Biochemist: The target is a phage head-tail adaptor, with this sequence: MTKDYELVLIDNSASTVNDIGNVITTEVRTPVLCGIRSVTRSEHYAAAANDLKPEIVFIINKYEYTGQKEAEFENARYRIIRTFVPDKNKDISDFEDMELVCSGVME

The starting design is a minibinder of 63 residues: NMIINTLNSLISSTRRDLMDALRDMRRSGDKKGYKRESRELWRIANVLYRALRAVEAAVAAAQ

A model of the two together, with the target as the first chain:
Amino acid sequence: MTKDYELVLIDNSASTVNDIGNVITTEVRTPVLCGIRSVTRSEHYAAAANDLKPEIVFIINKYEYTGQKEAEFENARYRIIRTFVPDKNKDISDFEDMELVCSGVME
Amino acid sequence: NMIINTLNSLISSTRRDLMDALRDMRRSGDKKGYKRESRELWRIANVLYRALRAVEAAVAAAQ
Repeated sequence: MTKDYELVLIDNSASTVNDIGNVITTEVRTPVLCGIRSVTRSEHYAAAANDLKPEIVFIINKYEYTGQKEAEFENARYRIIRTFVPDKNKDISDFEDMELVCSGVME
Repeated sequence: NMIINTLNSLISSTRRDLMDALRDMRRSGDKKGYKRESRELWRIANVLYRALRAVEAAVAAAQ
């Protein structure tokens, strides 16, 4: 899939401890190119079994994913609830794609 | 490591070329040109990423 959009992958795993012992997390933000597709009916059903509401699927290059749990698209924050790497690309595609199934973050 | 730094620099340059191509497509409306150019740039990026991963694995194994 041609990647016509910009997405920011967000890694919140980095943390430090401040002067009074509180844990402070920091965001590592990584801009990537992405394609977009809607969530399929099958994906809705699979996610609903775990009380998850997928809203959008981002298609990125698989080499650019390092395990981030959140993403930002057009100033909206999303949680990455499922990742999928196809077993192989179709012979007509030179992109090595990965799918990020995402839900919106309330508040 | 000089090889890792060089590969990262080449990947960064290729990503810049991809961002420039996207910007040009948004300005011109030439989606077919963008599709063709981005395909070639991603082929280059994928070769560089595979090389980077191989070098990183070799360095980790030596440590």

Where do they meet?

Structural biologist: Two binder helices lie against a site centered on the target's Leu33 and Asn61, both in strands. Around them are the target's N-terminal residues, a helical stretch bearing Tyr63 and Glu64, and an acidic segment containing Asp94 and Glu96. All structures here are modelled, so every effect on binding is a prediction rather than a measurement. Each variant is compared with the baseline, the best design up to that point.

Biochemist: What happens with tryptophan 42 to methionine plus tyrosine 49 to arginine?

Structural biologist: Both sit in the binder's second helix. Trp42 rests against the target's Lys3, Leu33, Asn61 and Glu64, while Tyr49 lies against target Tyr63 and Glu64 and hydrogen-bonds to the latter. Predicted affinity falls sharply, and no reliable binding arrangement emerges. Losing aromatic surface may be responsible, but this pair cannot apportion the blame.

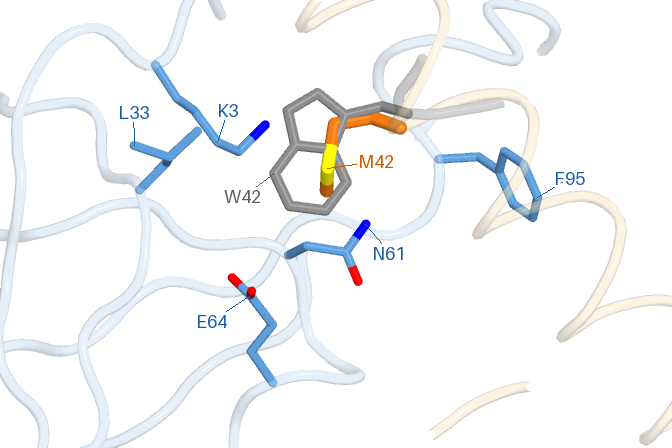
Tryptophan 42 to methionine, with the old side chain gray, the new one orange, and target Lys3, Leu33, Asn61, Glu64 and Phe95 blue. Here and below, any dashes link polar atoms that lie close in one sampled model; the text follows the consensus of the predictions, so the two can differ.

Biochemist: And arginine 53 to lysine?

Structural biologist: Arg53, farther along that helix, hydrogen-bonds to the backbone of target Tyr63. The variant is predicted to bind much more weakly, and its placement is uncertain. Lysine keeps the positive charge, so arginine's reach and hydrogen-bonding geometry probably matter.

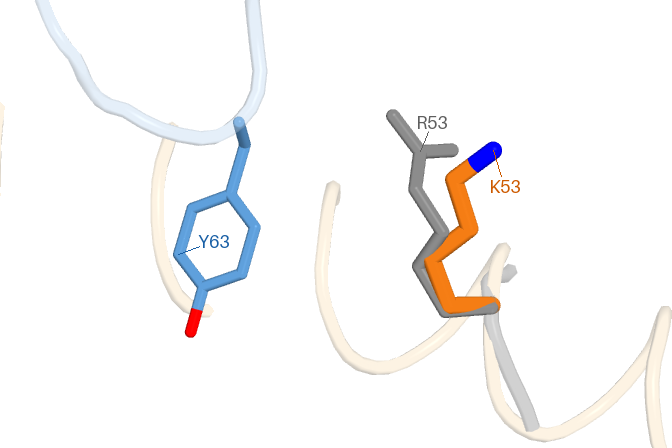
Arginine 53 to lysine, overlaid on the baseline pose beside target Tyr63.

Biochemist: How about methionine 19 to histidine with tyrosine 34 to lysine?

Structural biologist: Met19, in the binder's first helix, touches target Leu33. Tyr34, in the second, leans on target Thr2 and hydrogen-bonds to the backbone of Lys3. The modelled interface deteriorates badly, leaving no trustworthy contacts to inspect. Either replacement could spoil the packing by bringing in a more polar side chain.

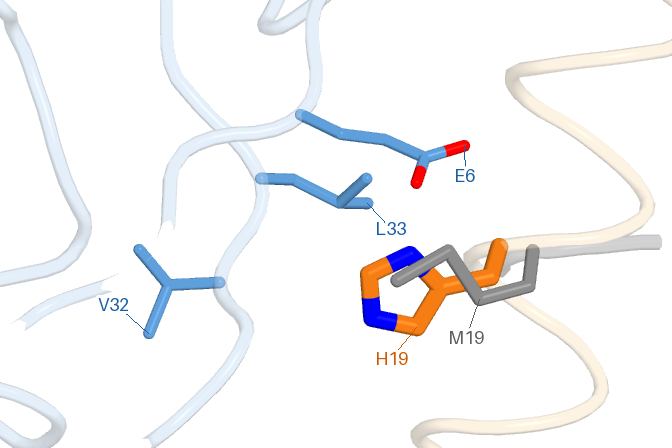
Methionine 19 to histidine, overlaid on the baseline pose near target Glu6, Val32 and Leu33.

Biochemist: What does tyrosine 49 to arginine do alone?

Structural biologist: It removes the ring lying against target Tyr63 and Glu64, along with the hydrogen bond to Glu64. Predicted affinity is far lower, with no well-defined complex. A positive charge near the glutamate apparently cannot replace the tyrosine. Since this mutation is so damaging alone, the effect of the earlier Met42 remains unknown.

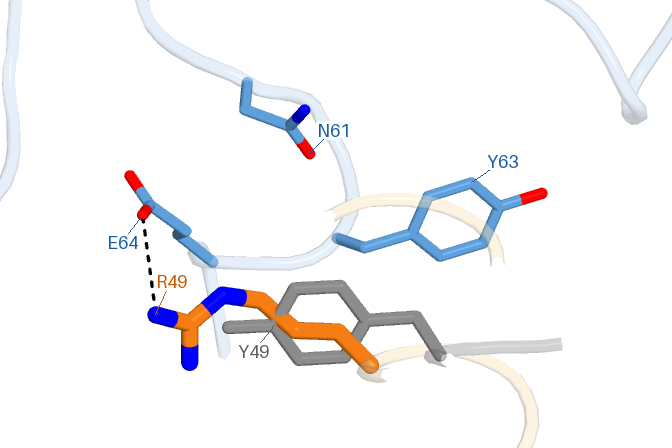
Tyrosine 49 to arginine, with target Asn61, Tyr63 and Glu64.

Biochemist: What about arginine 50 to glutamate?

Structural biologist: The binder's Arg50 lies alongside target Tyr63 and forms a salt bridge with Glu96. The mutation is predicted to destabilize the complex severely. The new contacts are uncertain, but an acid facing the target's acidic segment would plausibly turn attraction into repulsion.

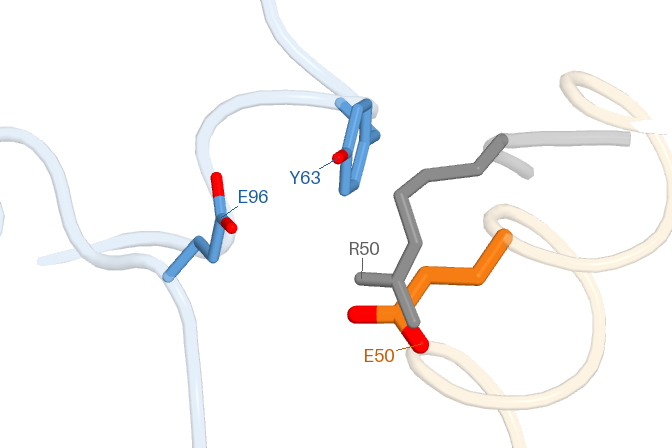
Arginine 50 to glutamate, with target Tyr63 and Glu96.

Biochemist: And leucine 18 to phenylalanine together with tryptophan 42 to valine?

Structural biologist: Both binder residues touch target Leu33, from different helices, and Trp42 also reaches Lys3, Asn61 and Glu64. Predicted affinity falls steeply, and the binder cannot be placed with confidence. Phenylalanine might crowd the site, or the small valine might leave a gap; their effects are not separated.

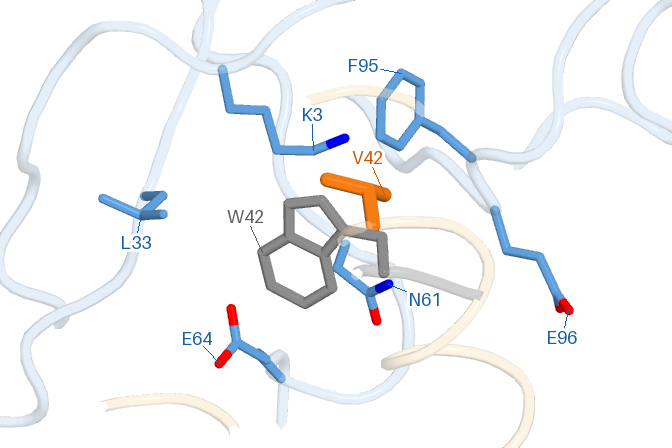
Tryptophan 42 to valine, overlaid on the baseline pose among target Lys3, Leu33, Asn61 and Glu64.

Biochemist: What comes of arginine 15 to glycine with tyrosine 34 to asparagine?

Structural biologist: Arg15, in the binder's first helix, makes a salt bridge with target Glu64, while Tyr34 engages target Thr2 and Lys3. This variant is predicted to bind far more weakly, without a convincing pose. Losing either set of contacts could explain that, and glycine may also loosen the helix.

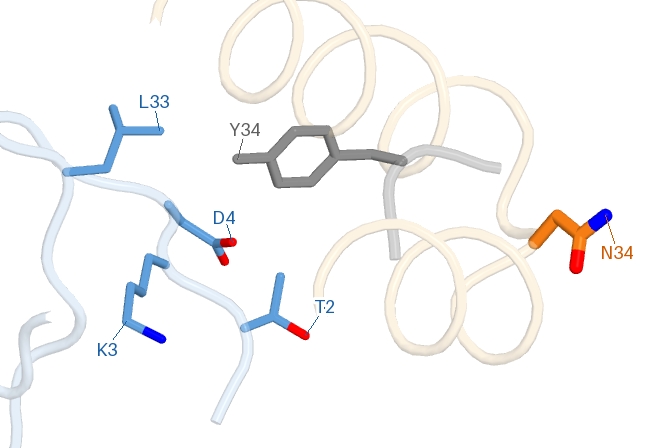
Tyrosine 34 to asparagine, overlaid on the baseline pose by target Thr2, Lys3, Asp4 and Leu33.

Biochemist: How does arginine 39 to valine fare?

Structural biologist: Arg39, in the binder's second helix, pairs with target Asp94 in a salt bridge. Predicted affinity is much lower, and the binding geometry is unresolved. The lost charge pairing may contribute, as may the poor fit of beta-branched valine to a helix.

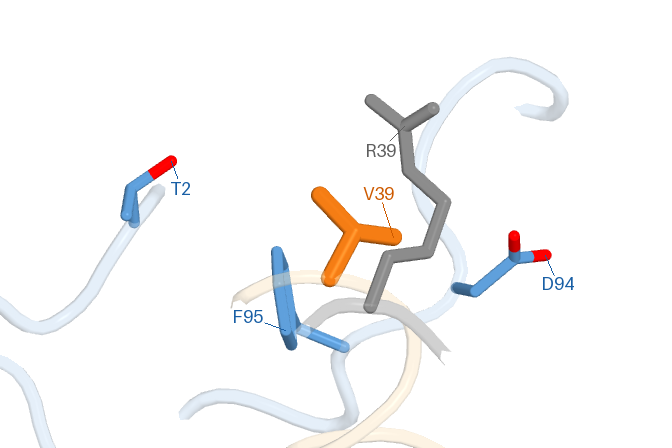
Arginine 39 to valine, overlaid on the baseline pose with target Thr2, Asp94 and Phe95.

Biochemist: And arginine 43 to leucine?

Structural biologist: Arg43, one turn along, also forms a salt bridge with target Asp94. Predicted affinity rises, and this variant becomes the baseline. Leu43 only grazes target Ile92 and Ser93. Elsewhere, binder Arg15, Met19 and Leu22 gain packing against target Glu64, Val32 and Glu6, respectively, while binder Arg26 loses its salt bridge to Glu6. Leucine's own contacts do not explain the gain; perhaps it lets the helices settle more favorably.

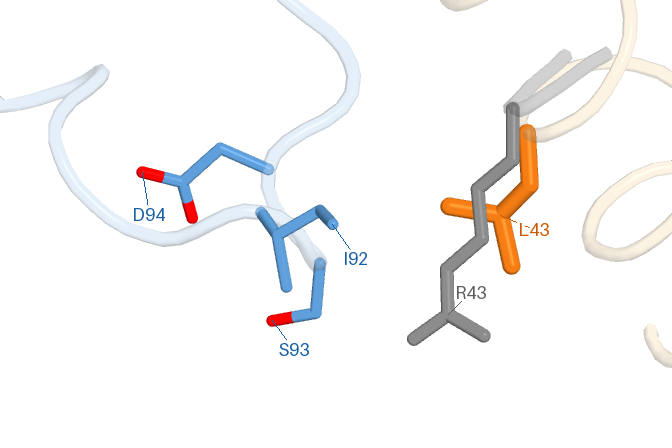
Arginine 43 to leucine, with target Ile92, Ser93 and Asp94.

Biochemist: What does tryptophan 42 to glutamate do?

Structural biologist: In this baseline, Trp42 nestles among target Lys3, Leu33, Asn61, Glu64 and Phe95. The modelled interface deteriorates, so tryptophan stays. Glu42 makes a salt bridge with target Lys3 and a hydrogen bond to Asn61, but sits near the like-charged Asp97. Among other shifts, binder Arg15 loses its hydrogen bond to the target's Pro31 backbone and its packing against Glu64. The new polar contacts seemingly cannot repay the loss of a broad ring.

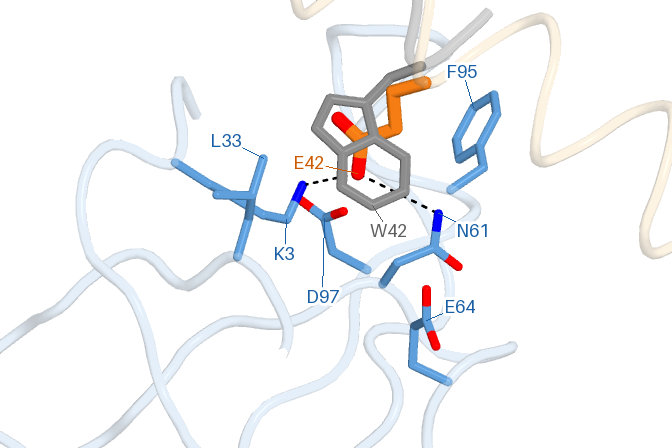
Tryptophan 42 to glutamate, with target Lys3, Leu33, Asn61, Glu64, Phe95 and Asp97.

Biochemist: How about leucine 43 to alanine plus tyrosine 49 to alanine?

Structural biologist: Binder Leu43 brushes target Ile92 and Ser93, whereas Tyr49 has packing with target Tyr63 and Glu64 and a hydrogen bond to the latter. The pair is predicted to destabilize the complex greatly, and no dependable pose remains. Losing tyrosine is the likelier cause, given the arginine result at 49, though neither alanine is isolated.

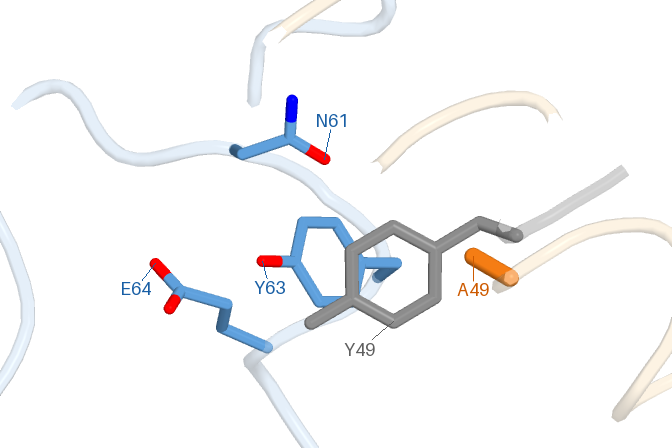
Tyrosine 49 to alanine, with target Asn61, Tyr63 and Glu64.

Biochemist: What about leucine 22 to histidine with asparagine 46 to aspartate?

Structural biologist: Leu22, in the binder's first helix, contacts target Asp4, Tyr5 and Glu6. Asn46, in the second, hydrogen-bonds to target Asn61. The variant is predicted to bind more tightly, so both mutations enter the baseline. His22 hydrogen-bonds to the target's Asp4 backbone and fits against Asp4, Glu6 and Leu33. Asp46 gives up the Asn61 bond and touches target Phe95, as Leu43 now does. Binder Arg26 and Tyr34 lose contacts with target Asp4, and Trp42 loses target Leu33. This comparison alone cannot say which mutation helps.

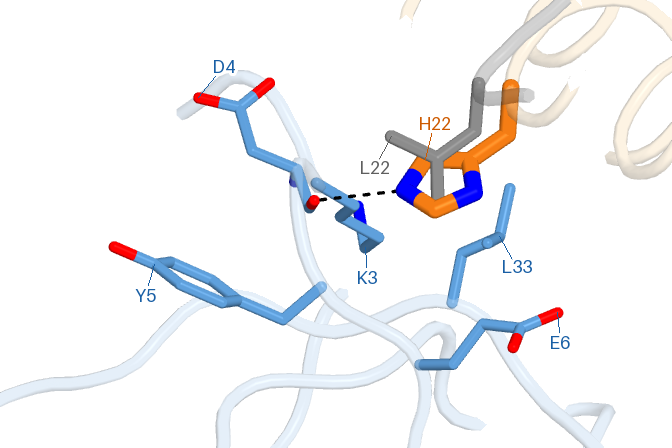
Leucine 22 to histidine, with target Lys3, Asp4, Tyr5, Glu6 and Leu33.

Biochemist: And aspartate 46 to asparagine?

Structural biologist: Binder Asp46 rests against target Phe95. With asparagine restored, the modelled interface improves, giving a new baseline. Asn46 recovers its hydrogen bond to target Asn61, Trp42 regains target Leu33, and Tyr49 hydrogen-bonds to target Glu64. A neutral amide, which can donate hydrogen bonds, probably suits this acidic neighborhood better. The comparison also credits the preceding gain to His22, which plausibly helps by combining packing with a backbone hydrogen bond.

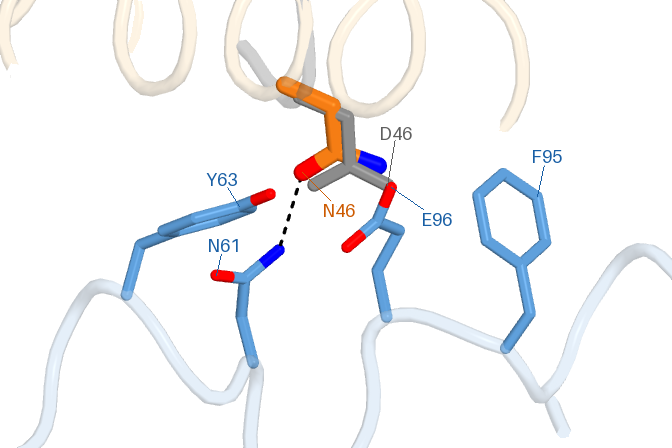
Aspartate 46 to asparagine, with target Asn61, Tyr63, Phe95 and Glu96.

Biochemist: What happens with threonine 14 to valine and valine 47 to alanine?

Structural biologist: They lie in the binder's first and second helices, respectively, and neither touches the target consistently. Predicted affinity is about the same, so the baseline stands. The replacements also make no lasting contact, which probably explains the tolerance.

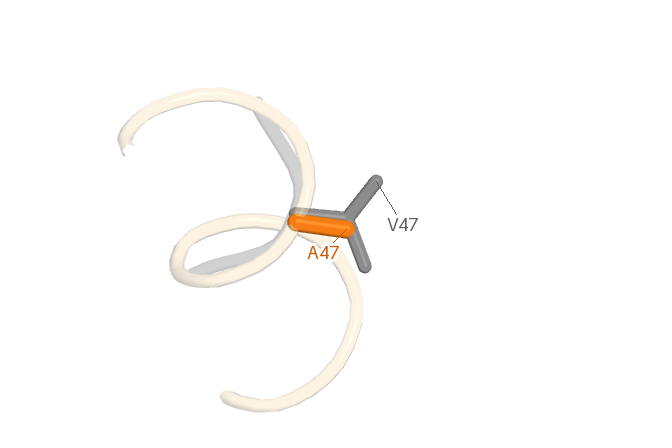
Valine 47 to alanine, with no target residue close enough to draw.

Biochemist: How does histidine 22 to asparagine fare?

Structural biologist: Binder His22 bonds to the target's Asp4 backbone and sits against Asp4 and Leu33. Predicted affinity falls a long way, and the binder adopts a different pose. There Asn22 hydrogen-bonds to target Asp4 and touches Thr2, but not Leu33. Hydrogen bonding alone thus seems insufficient: leucine offers bulk, asparagine polarity, and histidine both.

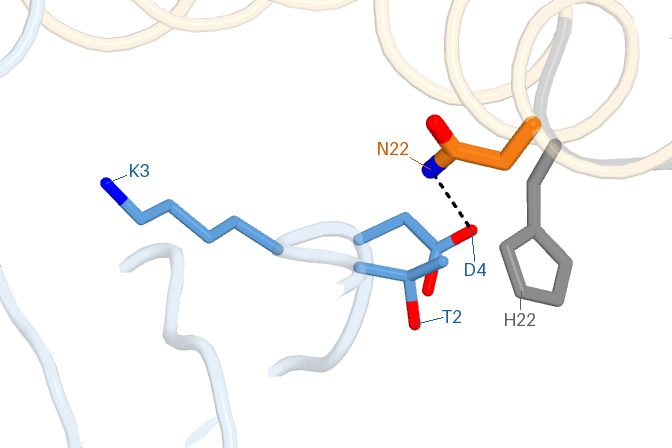
Histidine 22 to asparagine, with the baseline binder overlaid on the variant's pose near target Thr2, Lys3 and Asp4.

Biochemist: What does threonine 14 to valine do alone?

Structural biologist: Binder Thr14 has no persistent partner on the target. Predicted affinity is essentially unchanged, and the mutation is not kept. Valine finds no partner either, suggesting that the hydroxyl matters little here.

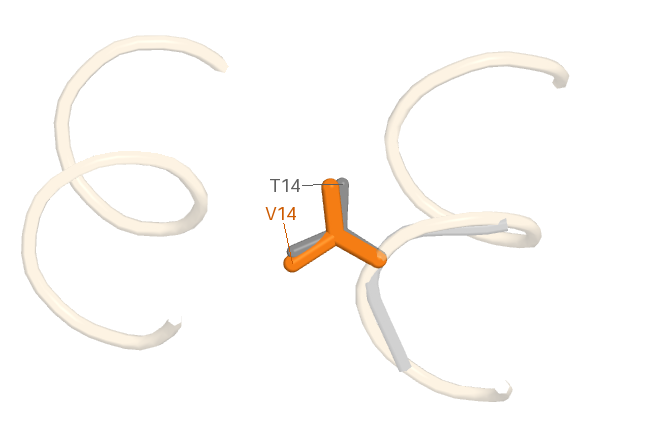
Threonine 14 to valine, with no target residue near enough to show.

Biochemist: And valine 47 to alanine alone?

Structural biologist: Binder Val47 also lacks a stable target contact. Predicted affinity holds roughly level, so valine stays. Ala47 makes no steady contact, although binder Leu43 now touches target Asp94 and Asn46 hydrogen-bonds to that residue's backbone. Extra contacts in a model need not mean higher predicted affinity.

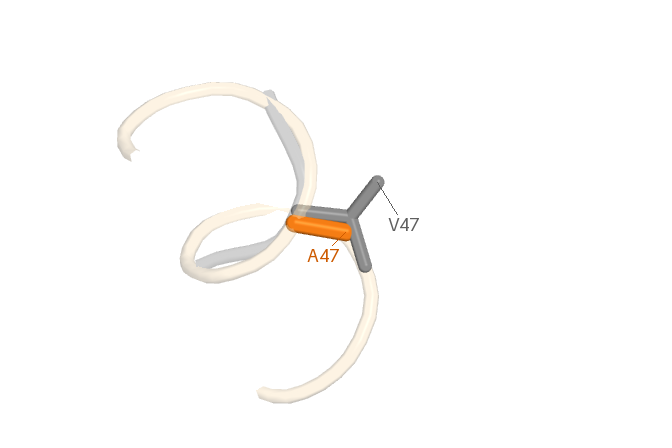
Valine 47 to alanine, with no target residue within drawing range.

Biochemist: Which design comes out best overall?

Structural biologist: The one carrying arginine 43 to leucine and leucine 22 to histidine, which is predicted to bind far more tightly than the start and has a confidently modelled interface. Its sequence is: NMIINTLNSLISSTRRDLMDAHRDMRRSGDKKGYKRESRELWLIANVLYRALRAVEAAVAAAQ

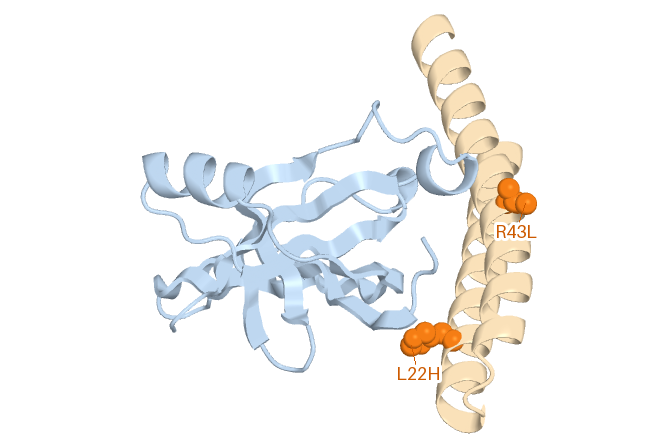
The whole final complex, with the target pale blue, the binder pale orange, and the changed side chains, His22 and Leu43, as orange spheres.

Biochemist: So what does this target want from a binder?

Structural biologist: The predictions favor nonpolar cover for target Leu33, supplied by binder Leu18, Met19 and the broad ring of Trp42. Beside it, they favor side chains that both pack and hydrogen-bond: His22 at target Asp4, and Tyr49 at target Tyr63 and Glu64. They also prefer a neutral Asn46 facing target Asn61, a positive Arg50 facing target Glu96, and Arg53 reaching the target's Tyr63 backbone. Binder Arg15 pairs with target Glu64 and Tyr34 holds the target's N-terminus, though these, like Leu18 and Met19, are only ever mutated alongside another residue.

At binder position 43, leucine is favored over arginine despite the lost salt bridge. At 39, arginine is favored over valine, even though it makes no steady contact in the final model. The predictions argue against acids at binder positions 42, 46 and 50, asparagine at 22, lysine at 53, and giving up the ring at 49.